# Varying a nanobody against a DUF2653 protein

The target was a DUF2653 domain-containing protein from Bacillales, possibly a single domain of a longer chain.

Target sequence: MEKITFAEEHLINAICIHVASKKQIQPQDVEVELMWDEEYGFSAEVYSLGRKQVFIEVNLIEAIRYYLETQMQLNPYTAGIELVLDEEEGIMAHVTYRS

Starting nanobody (VHH): EVQLVESGGGLVQPGGSLRLSCAASGRTFFINDMAWYRQAPGKGRELVAGITWNGNIYYADSVKGRFTISRDNAKNTLYLQMNSLRPEDTAVYYCVAATIFDSDGRYLPEGDYNYWGQGTLVTVSS

Here is the predicted structure of the unmutated complex.
Amino acid sequence: MEKITFAEEHLINAICIHVASKKQIQPQDVEVELMWDEEYGFSAEVYSLGRKQVFIEVNLIEAIRYYLETQMQLNPYTAGIELVLDEEEGIMAHVTYRS
Amino acid sequence: EVQLVESGGGLVQPGGSLRLSCAASGRTFFINDMAWYRQAPGKGRELVAGITWNGNIYYADSVKGRFTISRDNAKNTLYLQMNSLRPEDTAVYYCVAATIFDSDGRYLPEGDYNYWGQGTLVTVSS
Repeated sequence: MEKITFAEEHLINAICIHVASKKQIQPQDVEVELMWDEEYGFSAEVYSLGRKQVFIEVNLIEAIRYYLETQMQLNPYTAGIELVLDEEEGIMAHVTYRS
Repeated sequence: EVQLVESGGGLVQPGGSLRLSCAASGRTFFINDMAWYRQAPGKGRELVAGITWNGNIYYADSVKGRFTISRDNAKNTLYLQMNSLRPEDTAVYYCVAATIFDSDGRYLPEGDYNYWGQGTLVTVSS
């Protein structure tokens, strides 16, 4: 079993890369604020191209899968992906591969 | 995870009417924006009509006054009532849905719709 942990800033970077690829802009032109809400769960506000969009958990997981495939050369579809709220470290993701 | 299935397409004479339906199934709780796109033979896809997460409705200029979009959230179904059909309305019509949404309720560009149906053919000819 192999585990990869995305700290908050790494998760933000994964979202920036994913959005930038889809919109054909640079990752530094994307701003992301991760959010957790007791009623709605994990989400992100994503600012790019003069618009603010809201991404929900399924979209955050898609960004993580994109990162695993394109930046780490891993199969994103065999991974278990879990978003967590850590009281000290903030919003994080755990990616688990079974061997 | 979300499947969209269109129905209601067919052959109709100019001036006629059709009602398209799109049934959403799977994890539909996360759907926020929905829309209809169409693609005529030899052309690119174009927006027809859409409904945003906060209920804003928008239409392409070519269909304003003739088409009406609606959504039944209880049935997770999107509709397109098409009246006064013309030969230039001939196309494959796609139901689309997105989980992301614009905070100000503006419509999404085509690339932001993550779910696409298989399409239903509408042919308008005499």

The site comprised a target strand running from R51 to F55, the flanking loop residues G50 and I56, and the helical residues K22, K23, V58, N59 and E62. Numbering is sequential along each chain and follows no antibody scheme.

All structures and binding outcomes here were computed, not measured. Each candidate carried substitutions in the nanobody and was compared with the baseline, the best design up to that point.

## 1. I100->Y

I100->Y in CDR3 made predicted affinity far lower. The isoleucine had rested against target Q53, F55 and N59, whereas the tyrosine candidate could not be placed reliably. A large, rigid ring may not have fitted this space.

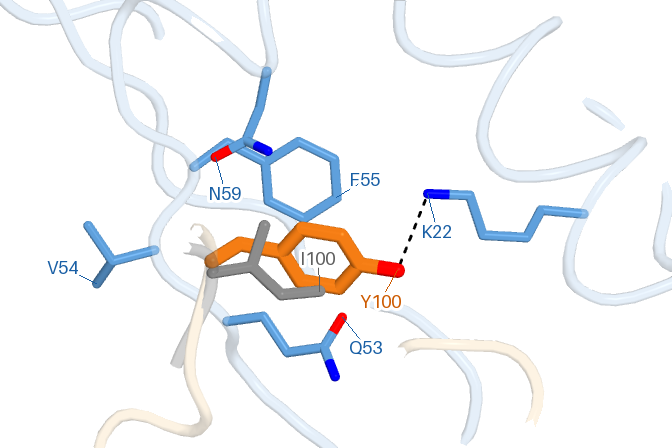
I100->Y beside target K22, Q53, F55 and N59, with the old side chain gray, the new one orange and target residues blue. These views use one predicted model apiece and draw its polar contacts as dashes; the description keeps to bonds found in a majority of the models.

## 2. L108->Y

With L108->Y in CDR3, the modelled interaction became much weaker. The leucine had only grazed target R51 and Q53, yet replacing it left the binding geometry uncertain. Such light contacts did not explain the loss, although the bulkier ring might have disturbed the loop.

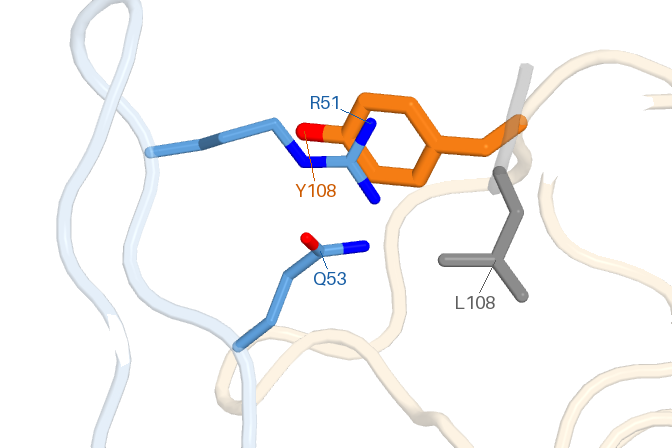
L108->Y near target R51 and Q53.

## 3. L108->F and G111->E

Combining L108->F and G111->E in CDR3 gave far lower predicted affinity. Binder L108 had lightly touched target R51 and Q53, as G111 had target K22, and no dependable complex emerged after the change. A second aromatic ring at 108 echoed candidate 2, but the two effects could not be separated.

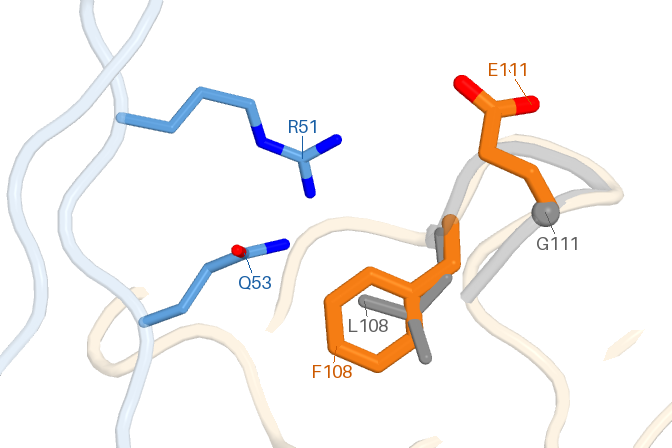
The L108->F and G111->E candidate, with target R51 and Q53.

## 4. P109->G

Predicted affinity stayed about the same after P109->G in CDR3. The proline's faint contact with target R51 disappeared, while binder N114 gained a hydrogen bond to target E62. The rigid proline ring seemed dispensable, but glycine offered no clear advantage and was not kept.

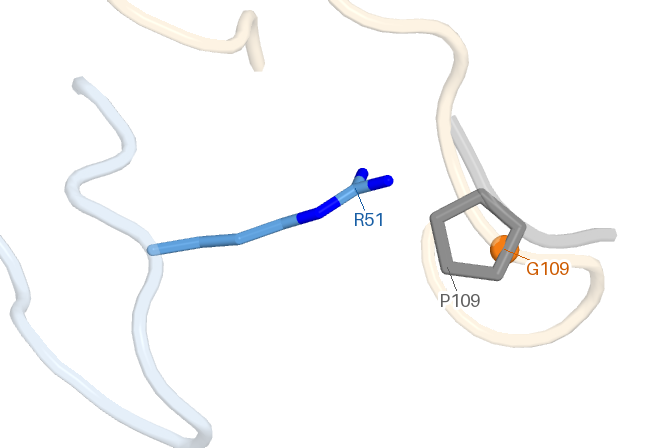
P109->G beside target R51.

## 5. D102->G

The CDR3 substitution D102->G greatly weakened the modelled interaction. The aspartate had formed a salt bridge with target R51, and without it the nanobody had no well-defined placement. Losing the charge pair was a plausible cause, perhaps compounded by glycine's flexibility.

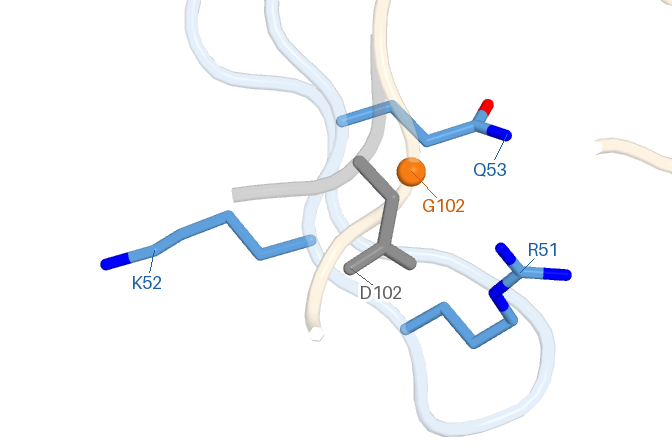
D102->G laid onto the baseline's pose, with target R51, K52 and Q53.

## 6. T99->V and I100->L

Together, T99->V and I100->L in CDR3 lowered predicted affinity sharply. T99 had lain against target I56 and V58 and hydrogen-bonded to target N59, while I100 met target Q53, F55 and N59. The new contacts were unresolved. Both substitutions looked conservative, but valine lacks threonine's hydroxyl and leucine branches differently from isoleucine, so either could have mattered.

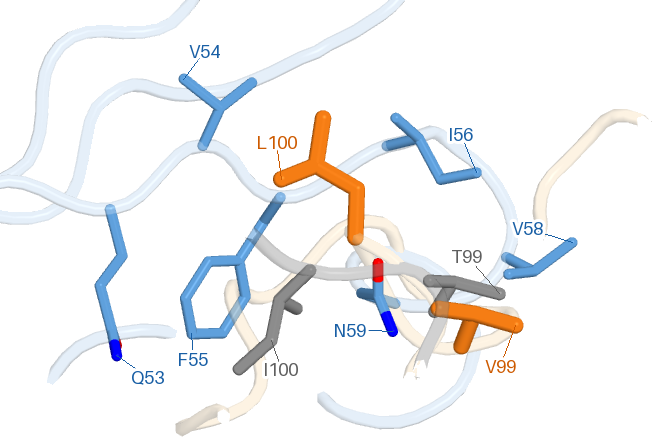
T99->V and I100->L laid onto the baseline's pose, with target Q53, F55, I56, V58 and N59.

## 7. F30->N and D102->T

Pairing F30->N in CDR1 with D102->T in CDR3 left the modelled interaction far weaker. The candidate gave up both the ring that had covered target I56 and the charge that had paired with target R51, and it found no convincing orientation. Either loss might have been responsible.

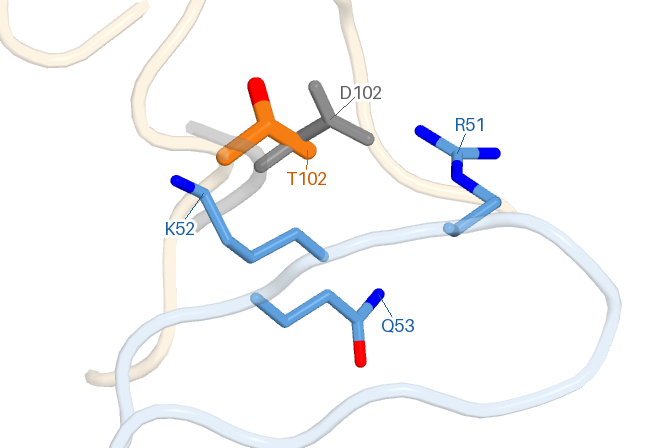
D102->T near target R51, K52 and Q53.

## 8. I100->E

I100->E left predicted affinity essentially unchanged. Glutamate kept contact with target F55 and exchanged the packing against target Q53 and N59 for a hydrogen bond to Q53 and a salt bridge with target K22. This partly polar patch apparently did not require a hydrophobic partner. The starting design remained the baseline.

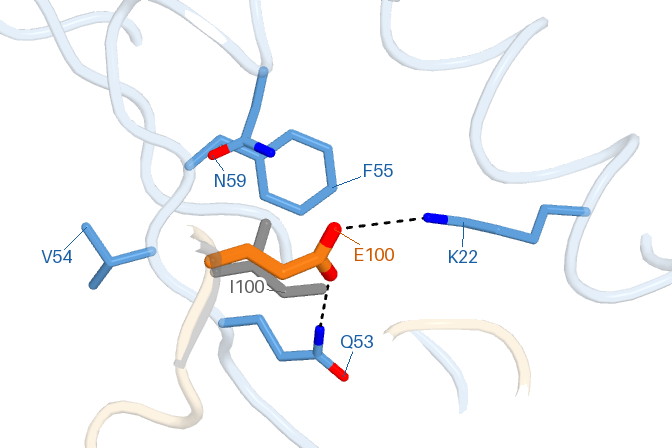
I100->E among target K22, Q53, F55 and N59.

## 9. F101->V and Y107->D

After F101->V and Y107->D in CDR3, predicted affinity was much lower. F101 had leaned on target V54 and shared a backbone hydrogen bond with it, while Y107's backbone bonded to target R51. No trustworthy arrangement was obtained. Both new residues could in principle make those backbone bonds, so lost packing or an altered loop shape seemed plausible causes.

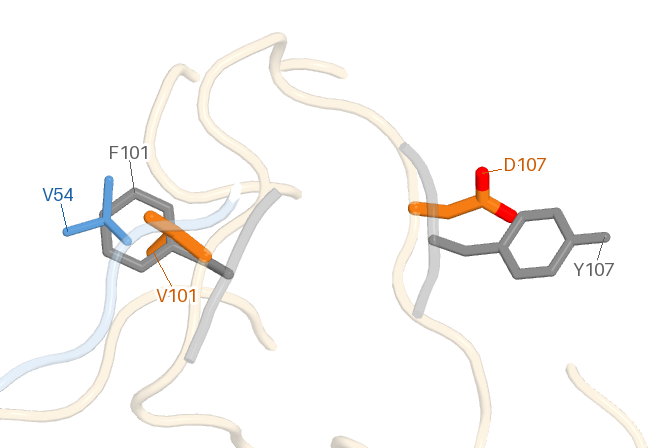
The F101->V and Y107->D candidate, with target V54.

## 10. T99->H and D102->E

With T99->H and D102->E, the modelled interaction held roughly steady. Histidine still contacted target I56 and V58 but lost the hydrogen bond to target N59. The longer glutamate preserved the salt bridge with target R51, packed against it and target Q53, and hydrogen-bonded to Q53. Elsewhere, binder R106 bonded to the backbone of target G50, and binder P109 settled against target R51. Gains and losses may have cancelled, and neither substitution was kept.

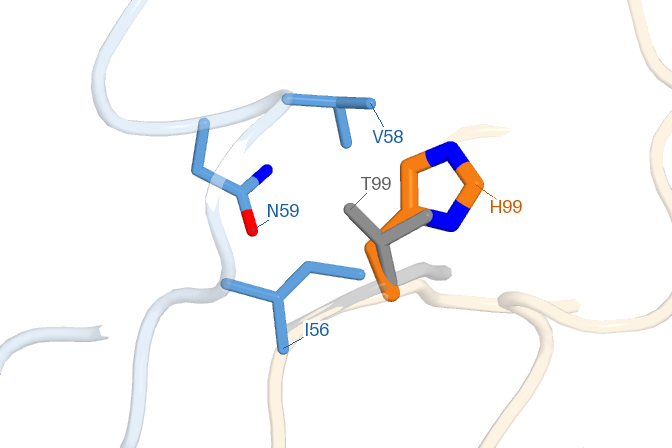
T99->H beside target I56, V58 and N59.

## 11. F101->V and N114->T

F101->V with N114->T, both in CDR3, produced a steep drop in predicted affinity. F101 had been seated on target V54, whereas N114 only brushed target N59 and E62. The candidate's interface was too uncertain to describe. Its similarity to candidate 9 pointed toward F101->V, although that substitution was not tested alone.

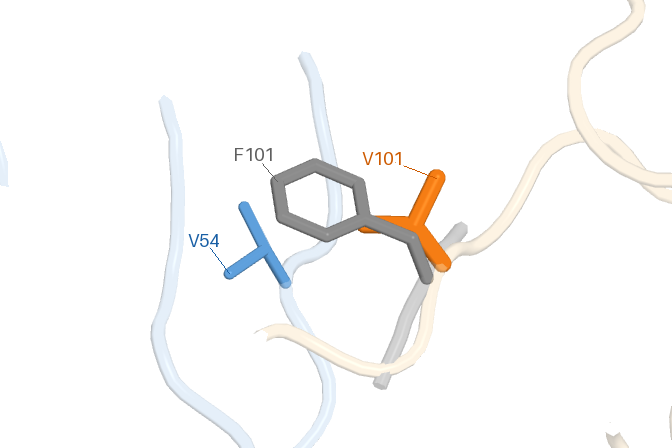
F101->V next to target V54.

## 12. D102->P and S103->N

The adjacent CDR3 substitutions D102->P and S103->N made the modelled interaction much weaker. D102 had paired with target R51, and S103 had touched target K52, bonding to its backbone through both main chain and hydroxyl. No reliable binding mode remained. Proline removed the charge and may have distorted the strand pairing, though asparagine could also have contributed.

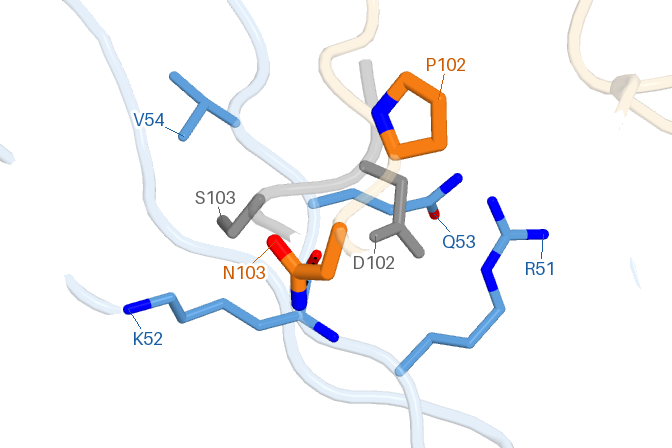
D102->P and S103->N along target R51, K52, Q53 and V54.

## 13. S103->V and G111->E

Combining S103->V and G111->E gave far higher predicted affinity. Valine lost serine's side-chain hydrogen bond but kept the backbone pairing and packing with target K52. Where glycine had scarcely reached target K22, glutamate now lay against it and formed a salt bridge with target K23.

Valine's preference for extended backbones and the new charge pair could both have helped. The result also suggested that L108->F had been the liability in candidate 3, which shared G111->E. Both substitutions entered the baseline.

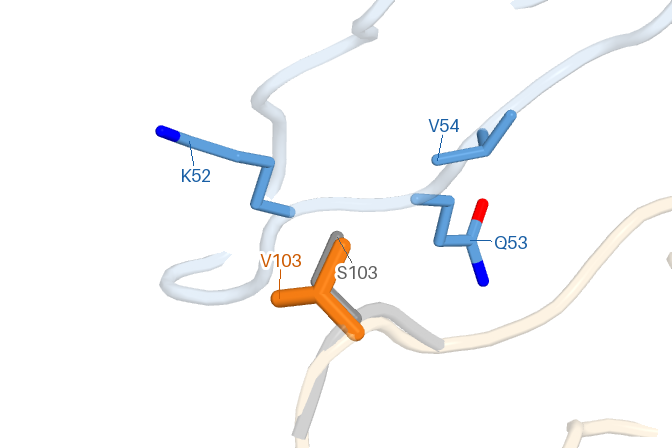
S103->V beside target K52, Q53 and V54.

## 14. F30->L and Y107->I

F30->L and Y107->I together strengthened the modelled interaction. In CDR1, leucine reached target V58 as well as I56, perhaps fitting this hydrophobic patch better than a flat ring. Binder position 107 retained its hydrogen bond to target R51, which came from the backbone. Neither substitution could be credited alone, and both were carried forward.

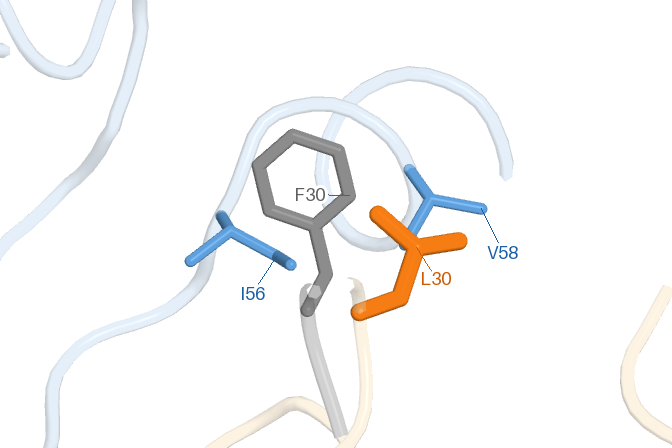
F30->L beside target I56 and V58.

## 15. D112->M

D112->M in CDR3 sent predicted affinity far lower. The aspartate had made a salt bridge with target K23 and a hydrogen bond to target Q53. Methionine merely rested on target K22 and K23, and binder E111 lost its own bridge to K23. Nonpolar contact apparently could not replace charge pairing at these lysines.

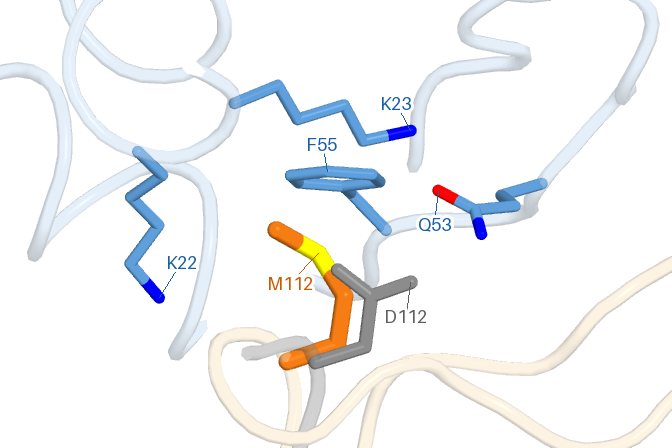
D112->M among target K22, K23, Q53 and F55.

## 16. L30->Y and V103->Q

With L30->Y and V103->Q, the modelled interaction grew far weaker. Tyrosine still met target I56 and V58, and glutamine kept the backbone bond and packing with target K52. The contacts therefore did not explain the result. Both new side chains were larger and more polar, which may have suited these positions less well.

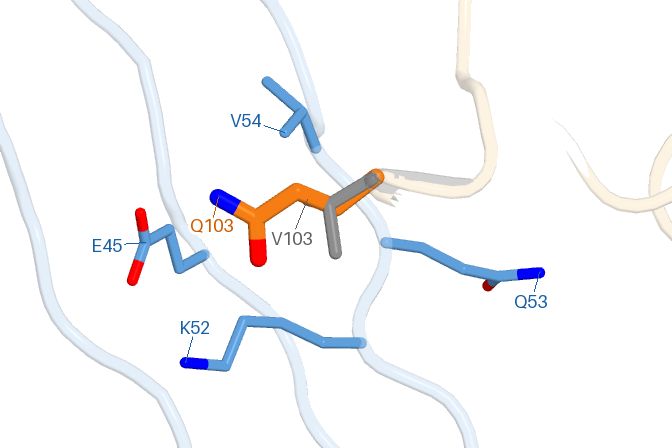
V103->Q near target E45, K52, Q53 and V54.

## 17. F101->Y and D112->T

The candidate carrying F101->Y and D112->T had much lower predicted affinity. Tyrosine preserved the contacts with target V54, but threonine lost the bridge to target K23 and only skimmed target Q53. Binder E111 also lost its hold on target K22 and K23, and binder L30 its contact with target V58. The parallel with candidate 15 implicated the missing aspartate, without clearing the tyrosine.

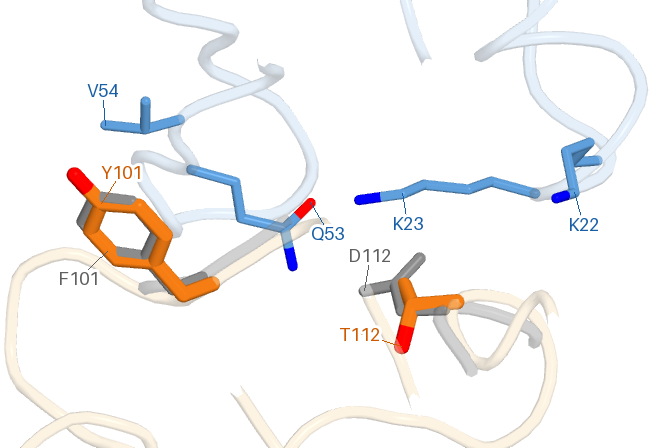
F101->Y and D112->T with target K22, K23, Q53 and V54.

## 18. I100->S

I100->S raised predicted affinity. In this baseline, isoleucine had contacted target F55 and N59. Serine stayed against F55 and hydrogen-bonded to N59 through its own backbone. Binder L108 gained packing against target Q53, as did binder E111 against target K23, and binder N114 bonded to target E62. The smaller residue may have let CDR3 settle more closely, and it joined the baseline.

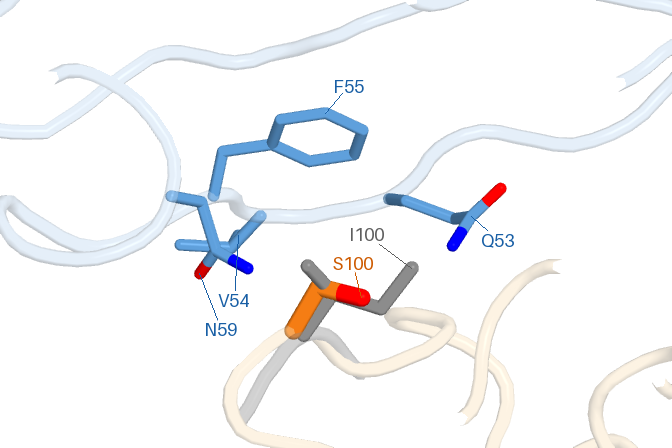
I100->S beside target Q53, V54, F55 and N59.

## 19. S100->I and N114->D

S100->I with N114->D weakened the modelled interaction. Isoleucine again packed against target F55 and N59 without the backbone bond, and binder L108 lost its packing against target Q53. The aspartate at 114 left the like-charged target E62 for a salt bridge with target K22. Undoing the previous gain could have explained the decline by itself, so the effect of N114->D remained unclear. The baseline was retained.

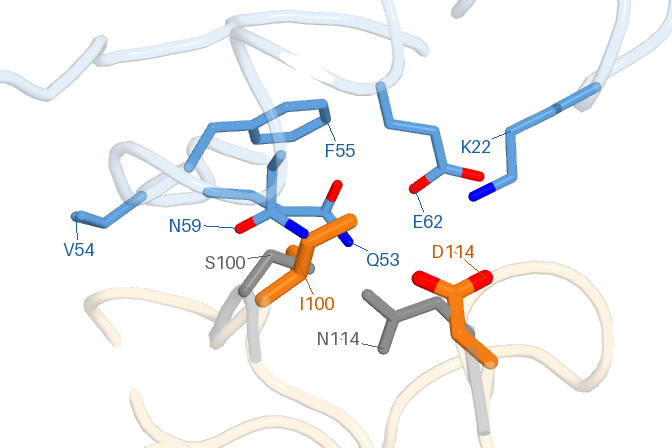
S100->I and N114->D with target K22, Q53, F55, N59 and E62.

## What the predictions favored

The best design was candidate 18, which carried F30->L, I100->S, S103->V, Y107->I and G111->E. Its predicted affinity was far higher than the starting nanobody's, and its interface was modelled with confidence.

Final sequence: EVQLVESGGGLVQPGGSLRLSCAASGRTFLINDMAWYRQAPGKGRELVAGITWNGNIYYADSVKGRFTISRDNAKNTLYLQMNSLRPEDTAVYYCVAATSFDVDGRILPEEDYNYWGQGTLVTVSS

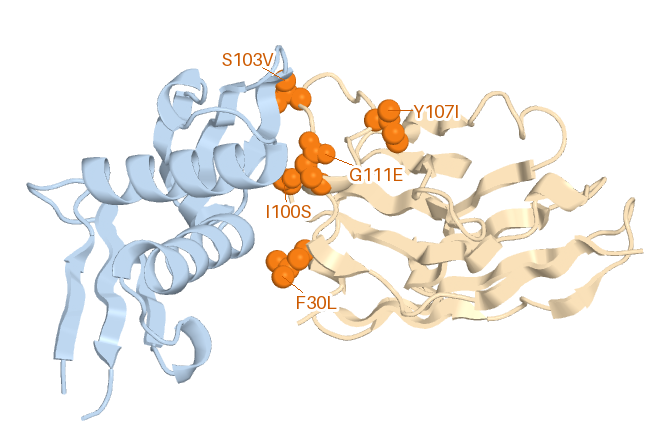
The whole final complex, with the target pale blue, the binder pale orange and side chains that differ from the start as orange spheres.

The predictions favored a CDR3 that paired with the target's strand, through backbone bonds from binder F101 and V103 to target V54 and K52. Around this pairing, they favored acidic side chains facing the target's basic ones: binder D102 at target R51, and binder E111 and D112 at target K23. Glutamate at 102 was tolerated alongside T99->H, but every candidate that removed the charge at 102 or 112 had far lower predicted affinity.

The hydrophobic patch at target I56 and V58 was served by binder T99, with L30 contacting I56 in the final model. At binder position 100, small serine was preferred to isoleucine. Binder I107 supplied a backbone bond to target R51, L108 lay against target Q53, and neutral N114 hydrogen-bonded to target E62.

The predictions argued against tyrosine at binder position 100 and aromatic rings at 108. Less firmly, because the evidence came from paired substitutions, they also disfavored replacing F101 or putting asparagine or larger polar residues at 30 and 103.